# Side-chain swaps in a minibinder against Cys-tRNA(Pro) deacylase

The target was Cys-tRNA(Pro) deacylase from Parvimonas.

Target sequence: MDRNICFKTLVLEGSDKNHYVCVIPIDKHLDLKKASKCFKLKSIKMILQKELELLTGYVHGGCSPVGMKTKFKTVFDESAKNMEKFLVSAGKVRNSIIVNPIEFACFCDADFADLVVK

Starting binder: DKNYSLPVRLPLGSGSFSVEIRGIESEELVKKIRKAMEELEKTGKKKSSKKEIIKMAYKLIFSLLKNN

Structure prediction before any mutation:
Amino acid sequence: MDRNICFKTLVLEGSDKNHYVCVIPIDKHLDLKKASKCFKLKSIKMILQKELELLTGYVHGGCSPVGMKTKFKTVFDESAKNMEKFLVSAGKVRNSIIVNPIEFACFCDADFADLVVK
Amino acid sequence: DKNYSLPVRLPLGSGSFSVEIRGIESEELVKKIRKAMEELEKTGKKKSSKKEIIKMAYKLIFSLLKNN
Repeated sequence: MDRNICFKTLVLEGSDKNHYVCVIPIDKHLDLKKASKCFKLKSIKMILQKELELLTGYVHGGCSPVGMKTKFKTVFDESAKNMEKFLVSAGKVRNSIIVNPIEFACFCDADFADLVVK
Repeated sequence: DKNYSLPVRLPLGSGSFSVEIRGIESEELVKKIRKAMEELEKTGKKKSSKKEIIKMAYKLIFSLLKNN
């Protein structure tokens, strides 16, 4: 598997108690300060694994920006903007899809922003 | 293991929709996705913009993966 194109989907809770989705490279870490600024929140945190299944319908490792029970505001890390394709989970641990990030962001109604620890 | 990989390409005039789906559990699901894309190509040419057809393609793919 080419890890250079693999992205992971993270679900977060903002200080406003709403939920947000970040899609970032699998080998990077989410920068919570950048994420909170991106969503215009005072703070933001990763949700607990038990909360993930209740909110999204997904288990850990199978989370996708598509098909969640509720549509949450979604942002892709800006590194994806310069890629011809990236790989994301398609809703099950074994399912993945390789897509053009610009086109896929349009489908997800997602924006791009700097989200990762450098 | 039952682990099919399916490239999907939908020509849209001057461009195309192109994705690769991995981890498909059955050949039956592969055939369902292929058939759905063929039908979308025929229907979409007459009624929808390229952007709308791409959104419909993603919606169909994810629906089929979720329900199978």

All structures and binding effects described here were predicted by computation, and none was measured.

## Step 1: R22F/F62Q

With R22F/F62Q the modelled interaction got weaker, so the starting binder remained the working design. F62, on the binder's second helix, had rested against target V66, A90, I97 and F104. Glutamine traded that packing for hydrogen bonds to target Y58 and the A90 backbone. On the binder's second strand, F22 kept arginine's contacts and added target M1 and N95, making the lost hydrophobic packing at 62 the likelier cost.

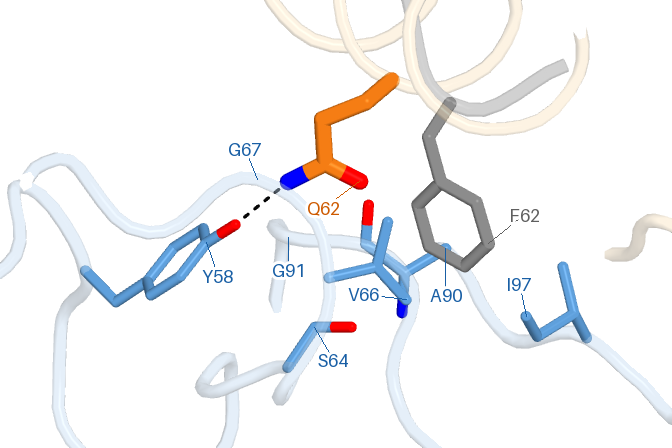
F62Q, with the old side chain gray, the new one orange, and target residues including Y58, V66, A90 and I97 blue. The close-ups each come from a single predicted structure, whose polar contacts are dashed; the text goes by what most predictions agree on, which may be fewer bonds.

## Step 2: K2W/I21W

K2W/I21W produced a large predicted loss. The binder's K2 had only grazed target R94, and tryptophan found no lasting partner there. W21 kept isoleucine's contact with target I97 and reached A90 and N95, but binder G23 lost its backbone hydrogen bond to N95. The bulky ring may have displaced the strand, although neither swap was tried alone.

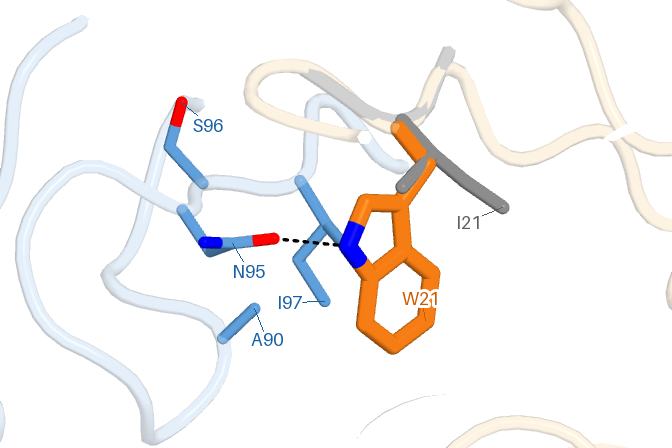
I21W beside target A90, N95, S96 and I97.

## Step 3: R22E/L65Y

R22E/L65Y was computed to be strongly unfavorable. Glutamate preserved the backbone pairing with target S96 but gave up arginine's packing against I98, and the bond from binder G23 to target N95 disappeared. Y65 pressed against target A90 and N95, which leucine had only brushed. The charge reversal, the lost packing or crowding near N95 could each have contributed.

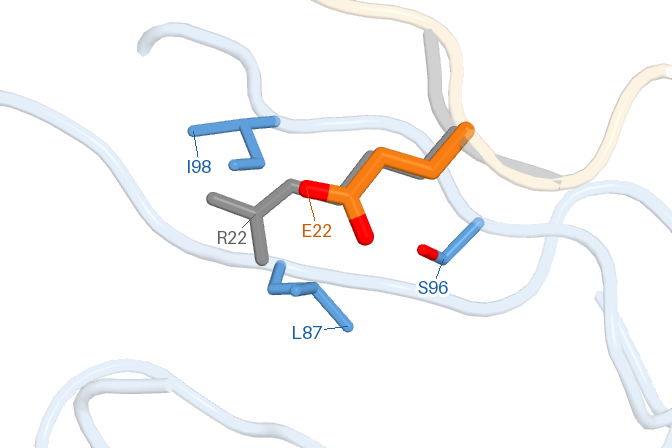
R22E with target L87, S96 and I98.

## Step 4: R22K/K51V

R22K/K51V was predicted to be neutral and was not kept. Lysine, long and positive like arginine, maintained the contacts with target S96 and I98. V51 scarcely reached target C106, where K51 had packed, suggesting that this contact mattered little.

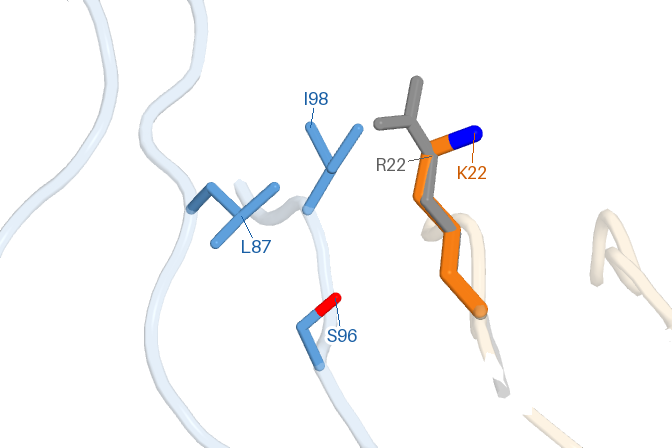
R22K against target L87, S96 and I98.

## Step 5: I24L/L65Q

The predicted effect of I24L/L65Q was strongly negative. Both original residues had lain at the fringe of the interface, near target N95, yet the variant could not be placed reliably on the target. Such faint contacts do not explain so large an effect.

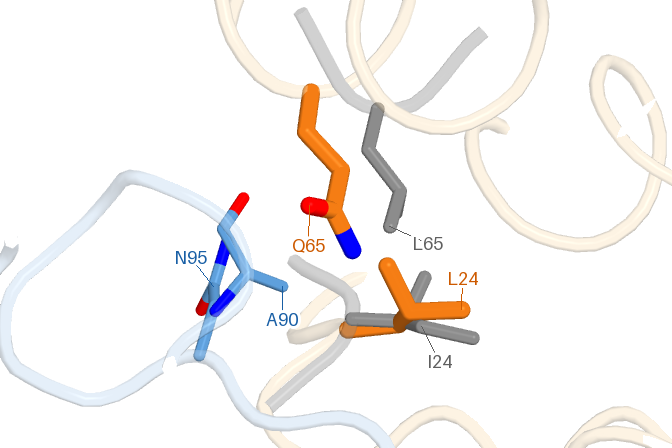
L65Q and I24L with target A90 and N95.

## Step 6: G23L/F62W

G23L/F62W was predicted to be highly deleterious, and no dependable binding arrangement emerged. Binder G23 had bonded through its backbone to target N95, while F62 had occupied the hydrophobic patch around target V66 and A90. Leucine may have restricted a backbone that needed glycine, or tryptophan may have been too big for the patch.

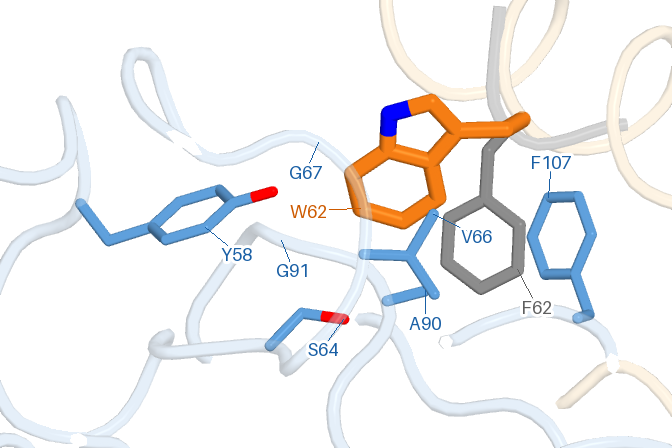
F62W with target Y58, V66, A90 and F107.

## Step 7: V19A/Y58I

V19A/Y58I brought a predicted gain and became the working design. A19 kept valine's contact with target I97 but let go of V99. I58 retained tyrosine's packing against target F104 and F107, while losing V99 and the hydrogen bond to E103. Elsewhere, binder F17 reached target V99, and binder I61 replaced I21 against target I97. Smaller side chains may have let the strand and helix settle differently, but the credit belongs to the pair.

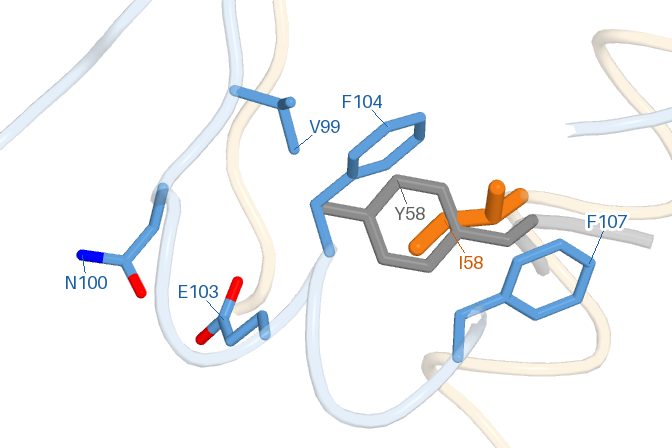
Y58I among target V99, E103, F104 and F107.

## Step 8: S18T/I54V

S18T/I54V left the modelled interaction about the same, and the working design stood. Binder S18 had skimmed target I98 and V99, whereas threonine hydrogen-bonded to target K85. V54 lay against target E103 as isoleucine had. New polar bonds often just replace bonds to water, which may explain the lack of benefit.

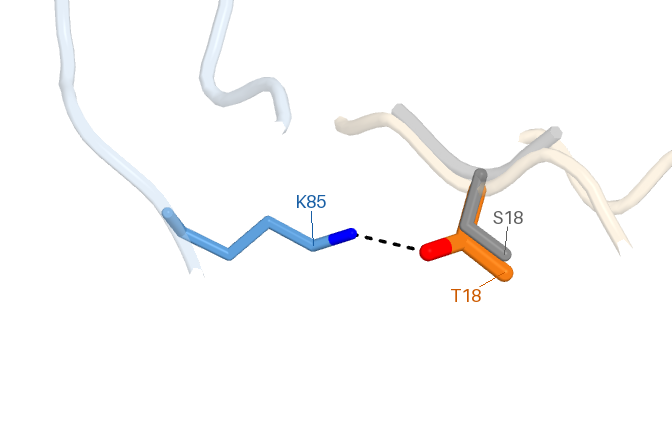
S18T next to target K85.

## Step 9: I54K/I58F

I54K/I58F was computed to be neutral and was set aside. K54 added a salt bridge to the existing packing against target E103, and F58 extended beyond target F104 and F107 to V99 and E103. Binder I21 regained target I97, but binder F17 and I61 lost the contacts acquired in step 7. These changes may have cancelled out.

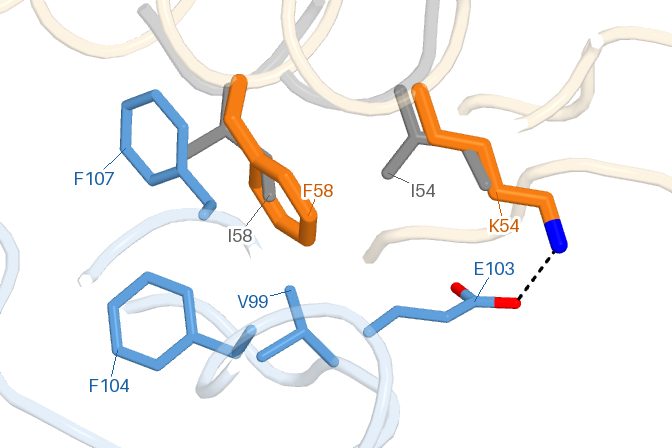
I58F and I54K facing target V99, E103, F104 and F107.

## Step 10: K55V/K66Q

K55V/K66Q gave a predicted loss. Binder K55 had stretched across target C106 and F107, while valine reached only F107. Q66 formed a hydrogen bond to target Y58, in place of lysine's glancing contact with G67. Valine is short and poorly suited to helices, so it was a plausible cause, though not an isolated one.

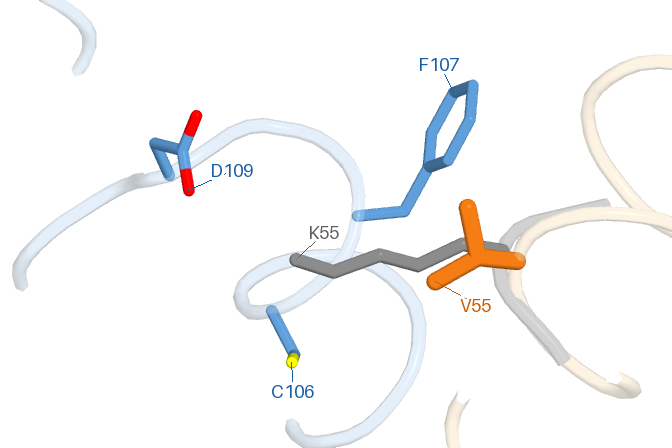
K55V near target C106, F107 and D109.

## Step 11: I54L/K55A

The modelled interaction also weakened with I54L/K55A. Leucine preserved the packing against target E103, while alanine kept target F107 and lost C106. Binder I61 also left target I97. Since alanine suits helices well, this step and the previous one pointed toward a need for side-chain size at binder position 55.

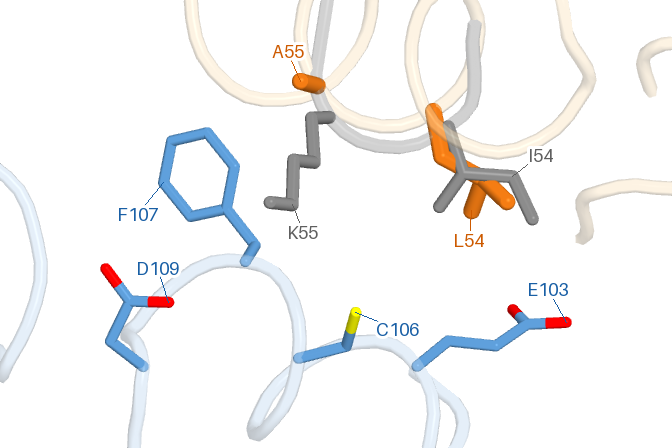
K55A and I54L with target E103, C106, F107 and D109.

## Step 12: K55F/F62I

K55F/F62I made little predicted difference and was not adopted. F55 also kept target F107 without C106, so bulk may have mattered more than the C106 contact itself. I62 held target V66 and A90 but fell short of I97 and F104. New contacts from binder I58 to target E103 and binder K66 to target G67 may have compensated.

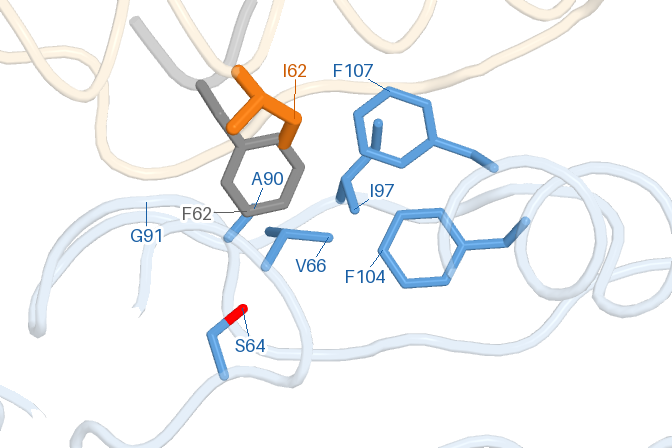
F62I amid target V66, A90, I97 and F104.

## Step 13: M56K/I58L

The predicted effect of M56K/I58L was negligible, leaving the working design unchanged. Neither methionine nor lysine at 56 made steady contact with the target, and L58 covered target F104 and F107 as isoleucine had. Binder F17 and I61 lost their packing, which suggested that those contacts were dispensable.

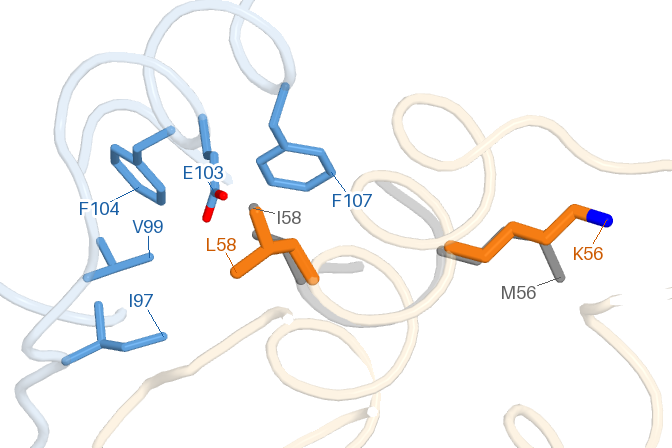
I58L and M56K with target I97, V99, F104 and F107.

## Step 14: E20L/L65H

E20L/L65H caused a large predicted loss, with no trustworthy placement of the binder. Its E20 had paired backbone to backbone with target I98 and packed against it, while L65 had only lightly touched target A90, K92 and N95. Every replacement of L65 had accompanied a steep decline, hinting at a role its contacts did not reveal, although a second swap was always present.

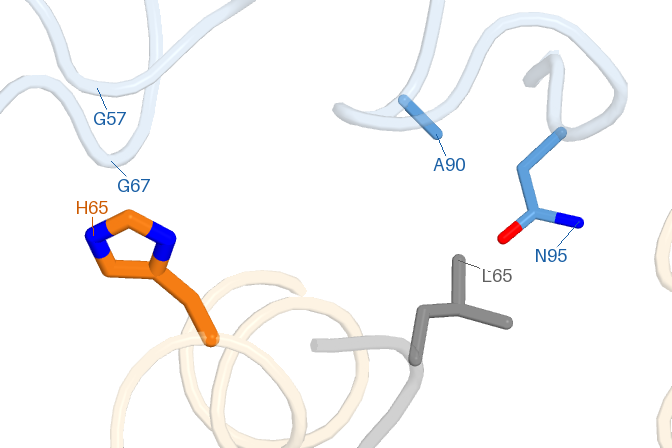
L65H, laid onto the earlier design's pose, with target G57, G67, A90 and N95.

## Step 15: R22Y/F62I

R22Y/F62I was predicted to be neutral and was not carried forward. Y22 retained arginine's contacts with target S96 and I98, adding packing against M1 and a backbone bond to N95. I62 again kept only target V66 and A90. Step 1 had similarly placed a ring at 22, so the contrast suggested that position 62 tolerated a smaller hydrophobic residue better than a polar one.

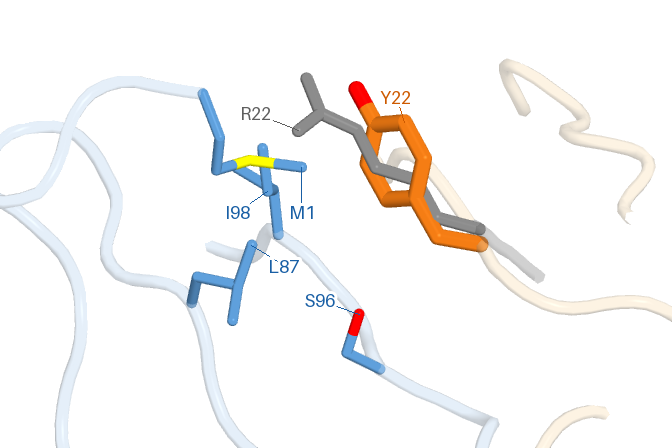
R22Y alongside target M1, L87, S96 and I98.

## Step 16: N3L/I58L

With N3L/I58L the modelled interaction got stronger, and both swaps entered the working design. Binder N3 had lacked a steady partner, whereas leucine packed against target R94, whose long side chain offers nonpolar surface. L58 stayed on target F104 and F107.

Binder E25 gained a salt bridge to target K92, binder I21 returned to target I97, and R22 took over from G23 in bonding to target N95. Binder F17 and I61 lost their contacts. Because I58L had been neutral alongside M56K, N3L was the likelier contributor, though it was never tried alone.

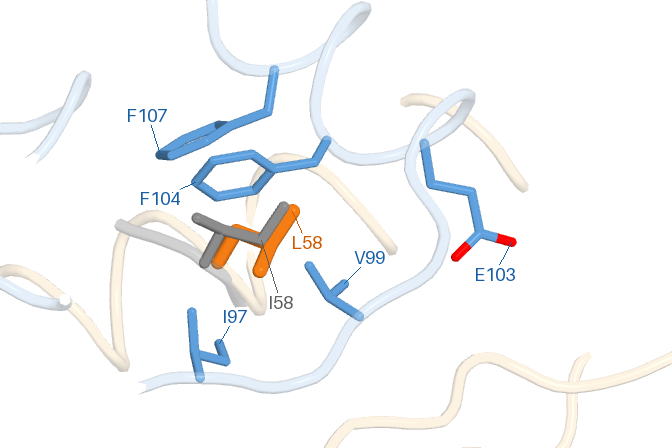
I58L with target I97, V99, E103, F104 and F107.

## The resulting design

The best design came from step 16 and carried N3L/V19A/Y58L, giving a large predicted gain over the start and a confidently modelled interface.

Final binder: DKLYSLPVRLPLGSGSFSAEIRGIESEELVKKIRKAMEELEKTGKKKSSKKEIIKMALKLIFSLLKNN

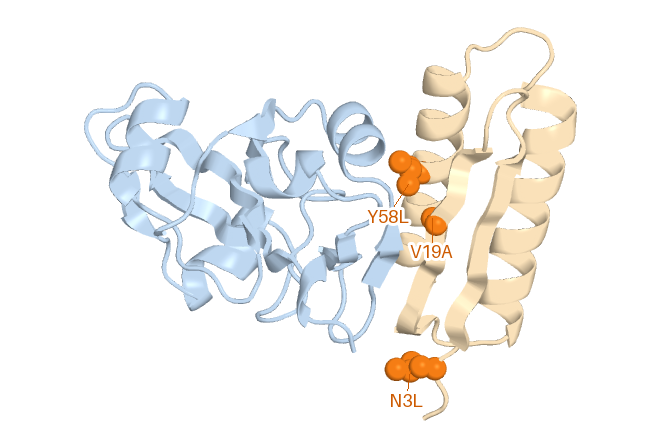
The whole final complex, with the target pale blue, the binder pale orange and side chains that differ from the start as orange spheres.

## What this target wants from a binder

The predictions favored a strand paired with the target's own, beside a helix covering its hydrophobic surface. On the strand, binder positions 20 and 22 bonded through their backbones to target I98 and S96, while a small A19 and an aliphatic I21 met I97. Position 22 accepted arginine, lysine or tyrosine.

On the helix, the favored residues were leucine or isoleucine at 58 against target F104 and F107, phenylalanine or isoleucine at 62 against V66 and A90, and a long or bulky side chain at 55 over F107. At the edges, the best design set binder L3 against target R94 and binder E25 against target K92.

Judging from paired swaps, the predictions argued against replacing binder L65, enlarging G23 or I21, or shortening K55, and against leucine at 20, glutamate at 22, and glutamine or tryptophan at 62. Extra polar bonds at 18 and 54 came with no predicted gain.